Q: A phenylalanine sits among aliphatic side chains on a helix of the transcriptional repressor NrdR, the target here. How does a 63-residue minibinder meet that surface?

Target: MRCPECSNTSNKVLETRLSKDRNILRRRRQCNSCNTRFSTQEEMVRGDLMVIKSGGRKEDFNIQKVREGLQLALRKRPVGDDAINEAVENIKLSVSDRLDREVFSHEIGEMVMIELKRLDEVAYVRFASVYREFKDASEFIETIQSMQSVDYDSDQQ

Starting binder: GLQELLDDMRERIDEAEDLEPEHREFLYDVVRIIEEEGIEFTDEQIDELEDQFSLYMAANYFR

Predicted structure:
Amino acid sequence: MRCPECSNTSNKVLETRLSKDRNILRRRRQCNSCNTRFSTQEEMVRGDLMVIKSGGRKEDFNIQKVREGLQLALRKRPVGDDAINEAVENIKLSVSDRLDREVFSHEIGEMVMIELKRLDEVAYVRFASVYREFKDASEFIETIQSMQSVDYDSDQQ
Amino acid sequence: GLQELLDDMRERIDEAEDLEPEHREFLYDVVRIIEEEGIEFTDEQIDELEDQFSLYMAANYFR
Repeated sequence: MRCPECSNTSNKVLETRLSKDRNILRRRRQCNSCNTRFSTQEEMVRGDLMVIKSGGRKEDFNIQKVREGLQLALRKRPVGDDAINEAVENIKLSVSDRLDREVFSHEIGEMVMIELKRLDEVAYVRFASVYREFKDASEFIETIQSMQSVDYDSDQQ
Repeated sequence: GLQELLDDMRERIDEAEDLEPEHREFLYDVVRIIEEEGIEFTDEQIDELEDQFSLYMAANYFR
């Protein structure tokens, strides 16, 4: 850790706090050379966590894609950002607790569905419908034409 | 309106790099059928079409 004022690498830790997600240590430090106080964050590098796709291909785990899926399913639902953030962290923790460095994409999809069912049943149905794939394009279109009684109170006409 | 959404959908399908060919064809078929059959949607159904399309695209990560 290089001091932001004098670049000296000798410092002492004044305080350590663990973030809510337990993945980040926040430390208040003081430079031993110039006494400047500064803050640092430390996290475990988990760069080798892989997602195994249904075809066997592997790709990096990407928490932003998980967040995007939740946000899209919950669009226009009465669920606030704090609840969405909690669901993201729950999934992140579930993936991080695995002993192997690999997770199947469908396992992540199941974790998303569990969180959505807890948060909002309409969002759960939305996600489950597209996640399990439609038989053909007509089925997708019919779902749009008929989903009003499930998705919105006011438009069934 | 609806045609603007369909045009945007087509562009997003074109730009998706990791979309499997069968899913890409499926989504093109959705756009094509709506246009060719002249299917009309209410404003709320247009919003739902956009939401479901976006979710279908994002769901690729979980497959």

A: That residue, target F127, touches L55 and F62 on the binder's third helix, while the second helix covers target A137, F140 and I141. All structures and binding changes here are computed predictions, not measurements.

Q: With that design as the baseline, what does editing the binder with E20D+D29F+N60W do?

A: Predicted affinity decreases sharply. Binder E20 pairs with target R57 in the baseline, and the backbone of N60 hydrogen-bonds to target K53. The variant cannot be placed reliably, so the cause stays open.

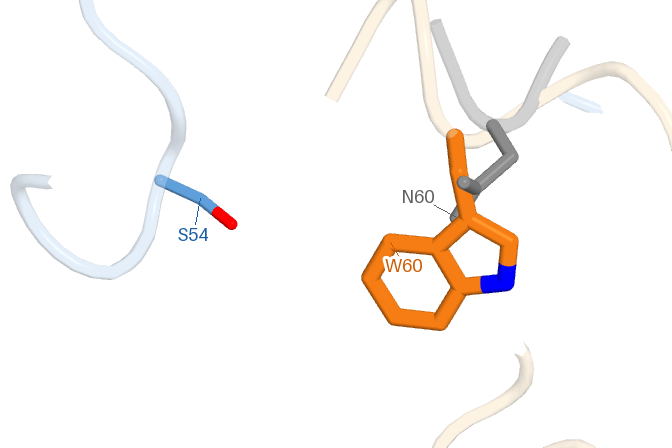
N60W is shown near target S54, with the old side chain gray, the new one orange and the target blue. Throughout, dashed lines are the polar contacts of just the one model drawn; the text counts only contacts that most of the models share.

Q: What about V30E+L55V+R63K?

A: It is predicted to bind far worse, with no dependable structure. Charging V30 beside target F140, shortening L55 beside target F127, or disturbing R63's salt bridge to target E133 could each contribute.

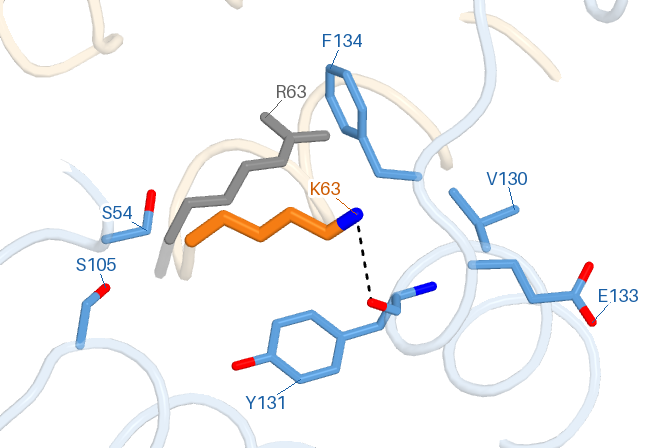
R63K is shown with target S54, S105, V130 and E133.

Q: And E44G+L55I+A59M, in the third helix?

A: This outperforms in silico and becomes the baseline. Where alanine only grazes target V130, M59 reaches target F127, V130 and Y131. Binder I55 keeps leucine's partners, and G44 hardly meets the target. Filling hydrophobic space at 59 is a plausible reason, though no edit is isolated.

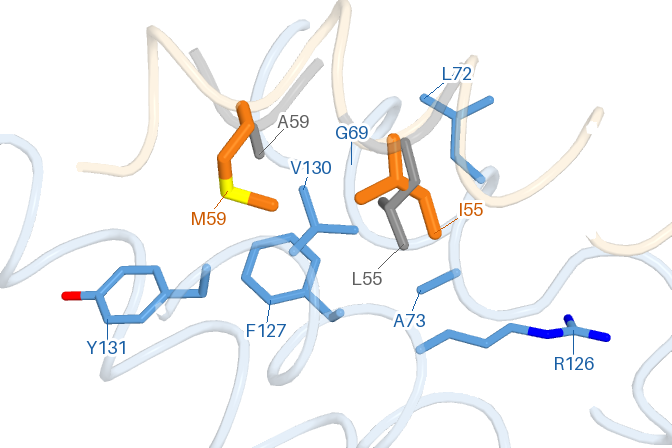
L55I and A59M are shown with target L72, F127, V130 and Y131.

Q: How does F26I+F41N+M59Q compare?

A: Predicted affinity is much lower. Binder I26 loses the ring's contacts with target F134, A137 and F140, and loop residue N41 lets go of target I144 and Q145. Q59 gains hydrogen bonds to the target backbone, apparently too little compensation.

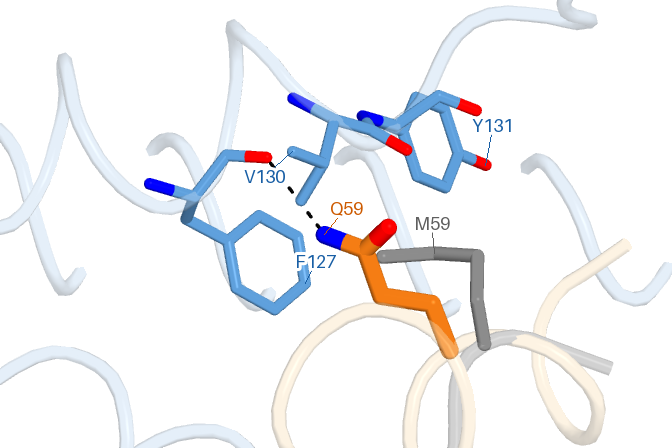
M59Q is shown with target F127, V130 and Y131.

Q: What comes of Q45Y+M59G?

A: The pair is expected to hurt. Binder Y45 lies against target M147 and Q148, but glycine at 59 gives up target F127 and Y131, and may also loosen the helix.

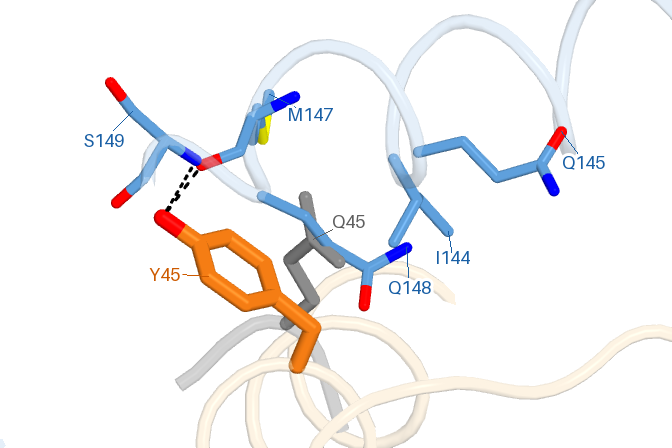
Q45Y is shown with target Q145, M147 and Q148.

Q: And a round with F26V+Q45R?

A: It underperforms badly in silico. Binder R45 adds a hydrogen bond to target Q148, yet V26 retains only target D136. Like isoleucine, valine seems too short to replace the ring.

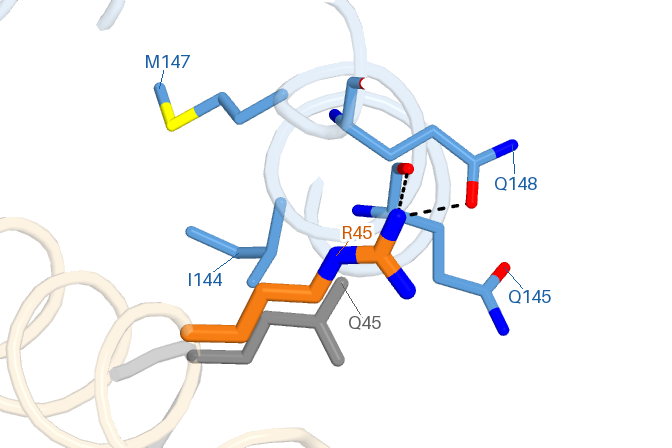
Q45R is shown with target Q145 and Q148.

Q: What does A58L+F62W do?

A: Predicted affinity decreases greatly. Binder L58 gains target K65, E68 and L72, but W62 loses target V66, V112 and F127 while still touching target I108. The indole may be too bulky for that pocket.

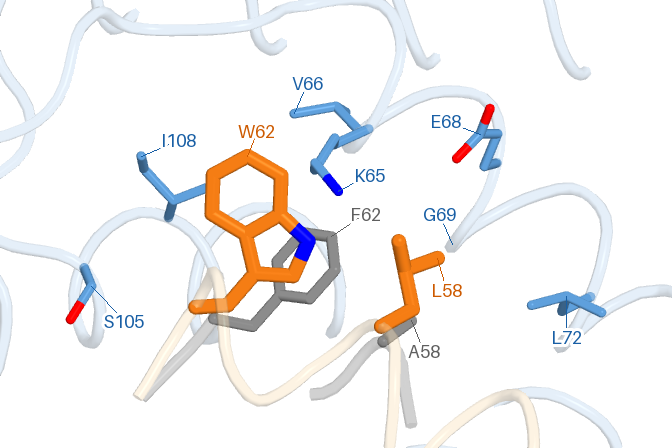
F62W and A58L are shown with target K65, V66, L72 and I108.

Q: How about V30I+M59K+F62L?

A: This is predicted to bind much worse. Binder I30 loses target I141, K59 loses target V130 and Y131, and L62 loses target G69, I108 and G109. Thinner packing and a charge in nonpolar surroundings are likely costs.

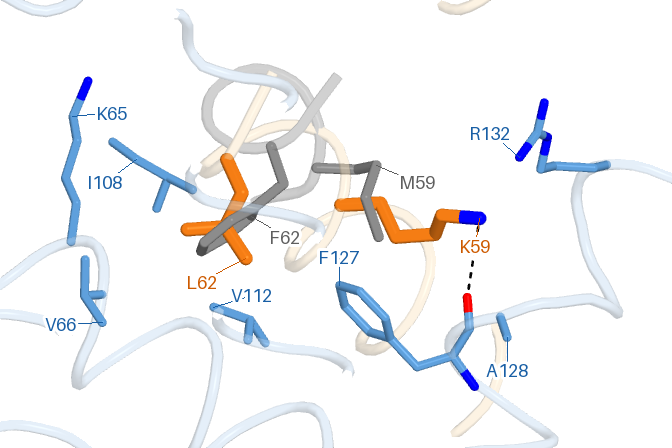
F62L and M59K are shown with target V66, V112 and F127.

Q: And E50Q+F62L?

A: Predicted affinity is far lower. Binder Q50 forfeits a salt bridge to target R75, while L62 no longer reaches target V66 or G69. Leucine may underfill the pocket, though the lost charge could matter too.

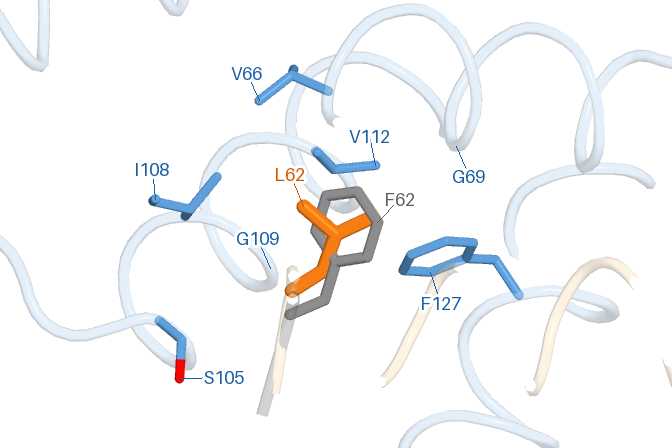
F62L is shown with target I108, G109, V112 and F127.

Q: What happens with I33E+E48Q+S54E?

A: Predicted affinity is about unchanged, and the baseline stays. Binder Q48 trades a salt bridge with target R126 for a hydrogen bond to target Y152. E33 bonds to target S138, and E54 rests on target L72. These positions may be tolerant, or the effects may cancel.

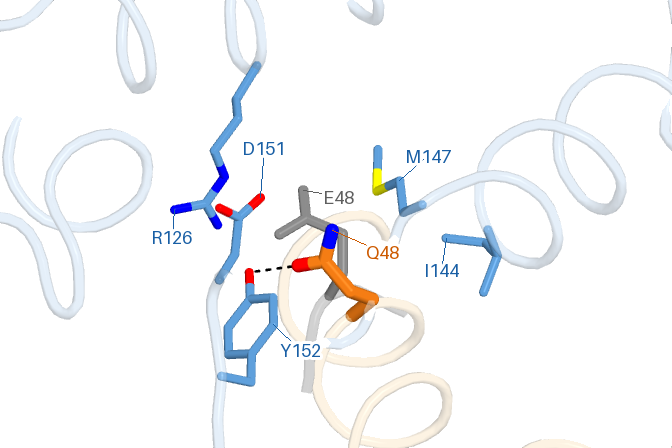
E48Q is shown with target R126, M147 and Y152.

Q: What about F26M+V30Q+E48L?

A: It is expected to hurt greatly, and no trustworthy complex emerges. Binder F26 and V30 both cover target A137 and F140 in the baseline, so a flexible chain and a polar amide may undermine that patch.

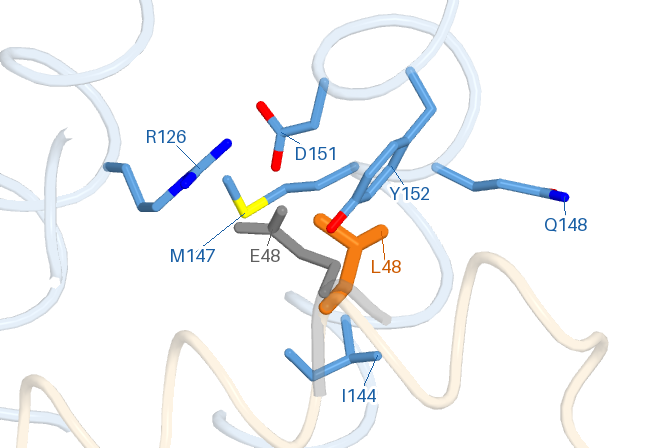
E48L is shown with target R126, I144 and M147.

Q: How does E20W+I39F+Y61R fare?

A: It underperforms by a wide margin in silico. Binder R61 pairs with target E68 but abandons tyrosine's contacts with target V51, E59, N62 and I108. W20 loses the salt bridge to target R57. F39 adds target Q145, evidently not enough.

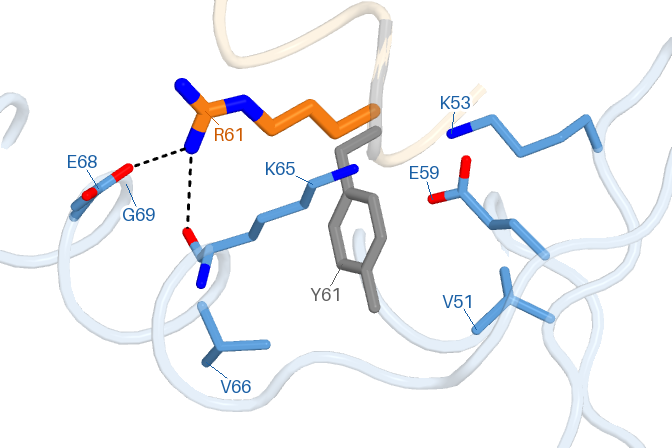
Y61R is shown with target V51, E59, K65 and E68.

Q: And F41K+D47W+Y61M?

A: Predicted affinity decreases steeply. The edits remove the binder's rings at 41 and 61 and the acid that pairs with target K76. Without a credible bound arrangement, the contacts cannot say which matters.

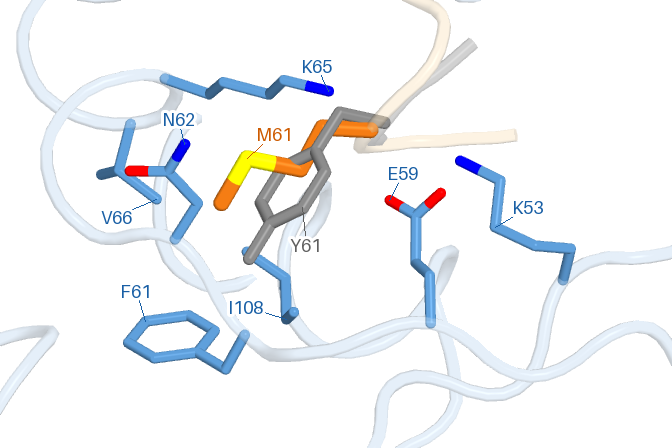
Y61M is shown with target E59, N62, K65 and I108.

Q: What does a round with F26W+V30D+I39M give?

A: A design predicted to bind far worse, whose placement is uncertain. Aspartate at binder position 30 would face nonpolar target A137, F140 and I141, a possible penalty alongside the larger ring at 26.

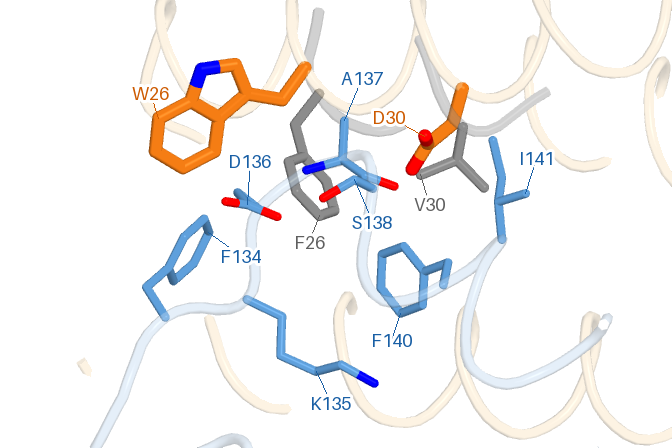
F26W and V30D are shown with target F134, A137, F140 and I141.

Q: How about V30I+G44E+M59S?

A: Predicted affinity is lower. Binder S59 keeps only target F127, and I30 loses target I141, while E44 touches target S149. This fits a preference for a long nonpolar chain at 59.

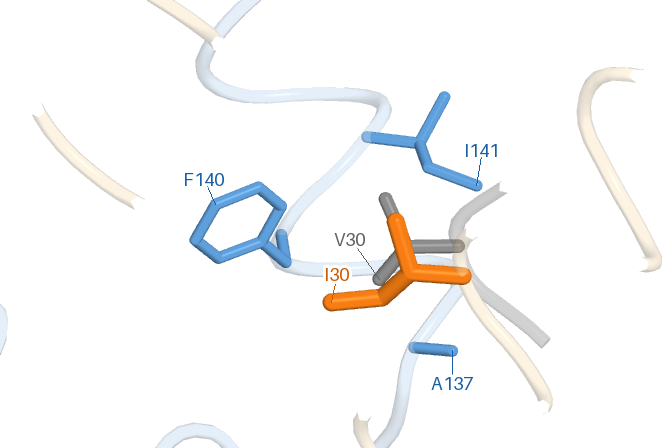
V30I is shown with target A137, F140 and I141.

Q: And Q52L+N60D?

A: Predicted affinity increases, making this the baseline. Binder L52 keeps target F140 and I144 and adds target R126, whereas D60 loses a backbone hydrogen bond to target K53. Leucine probably suits this greasy surface better than an amide, but the two edits are not separated.

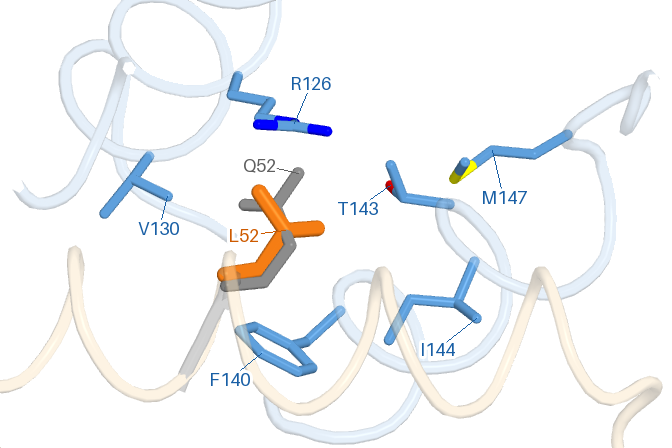
Q52L is shown with target R126, F140 and I144.

Q: What comes of E25A+I33T+E48A?

A: The set is expected to help and is carried forward. Binder A48 gives up the salt bridge to target R126 and sits against target Y152. T33 still touches target I141, which binder F41 now also reaches, and A25 lies off the interface. The contacts do not clearly explain the gain.

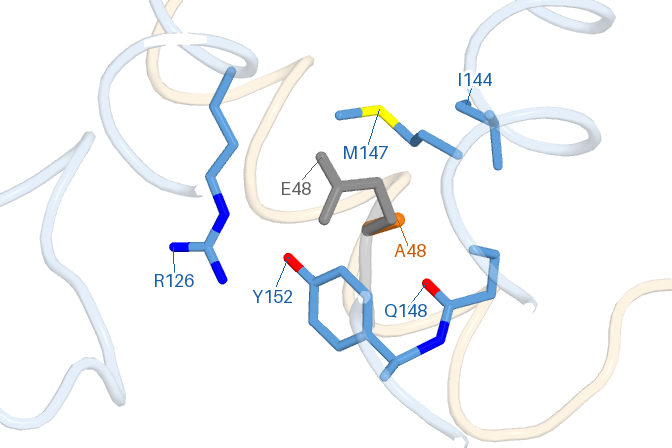
E48A is shown with target R126, M147 and Y152.

Q: How does Q45R+F53N+M59R compare?

A: It is predicted to bind worse. Binder R59 exchanges packing against target F127, V130 and Y131 for hydrogen bonds to the target backbone, and R45 shifts from target I144 and Q148 to Q145. Position 53 only skims target F140 either way. Lost nonpolar contact may be responsible.

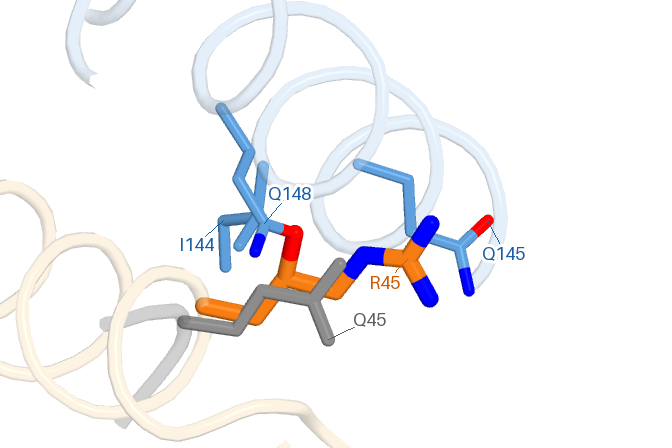
Q45R is shown with target I144, Q145 and Q148.

Q: And D29A+F41A+D60E?

A: This underperforms in silico. Binder A41 cannot reach target I141, I144 or Q145 as the ring does, the likeliest cost. A29 stays peripheral, and the backbone of E60 regains the bond to target K53.

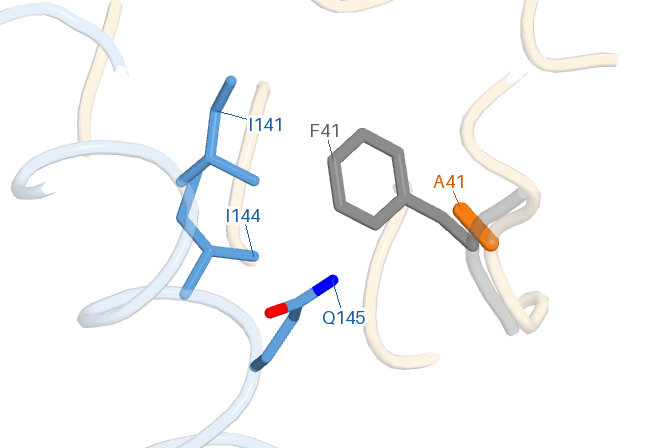
F41A is shown with target I141, I144 and Q145.

Q: Which design is best overall?

A: The one carrying E25A+I33T+E44G+E48A+Q52L+L55I+A59M+N60D. Its predicted affinity is far higher than the start's, and its interface is modelled with confidence.

Final binder: GLQELLDDMRERIDEAEDLEPEHRAFLYDVVRTIEEEGIEFTDGQIDALEDLFSIYMAMDYFR

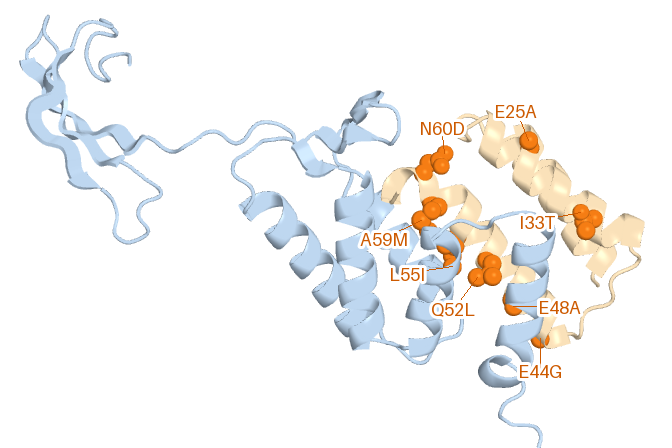
The whole complex is shown with the target pale blue, the binder pale orange and side chains differing from the start as orange spheres.

Q: What does this target want from a binder?

A: The predictions favor closely fitted hydrophobic side chains, although grouped edits make each preference an inference. On the binder's third helix, that means aliphatic L52 and I55, long nonpolar M59 against target F127, V130 and Y131, and aromatic Y61 and F62. Binder F26, V30 and F41 cover the target stretch from F134 to Q145, while acidic D47, E50 and D51 meet target K76, R75 and R126.

They disfavor designs that remove the rings at binder positions 26, 41 or 61, resize F62, make V30 polar, or put a small or polar residue at 59. New hydrogen bonds do not appear to repay the loss of that packing.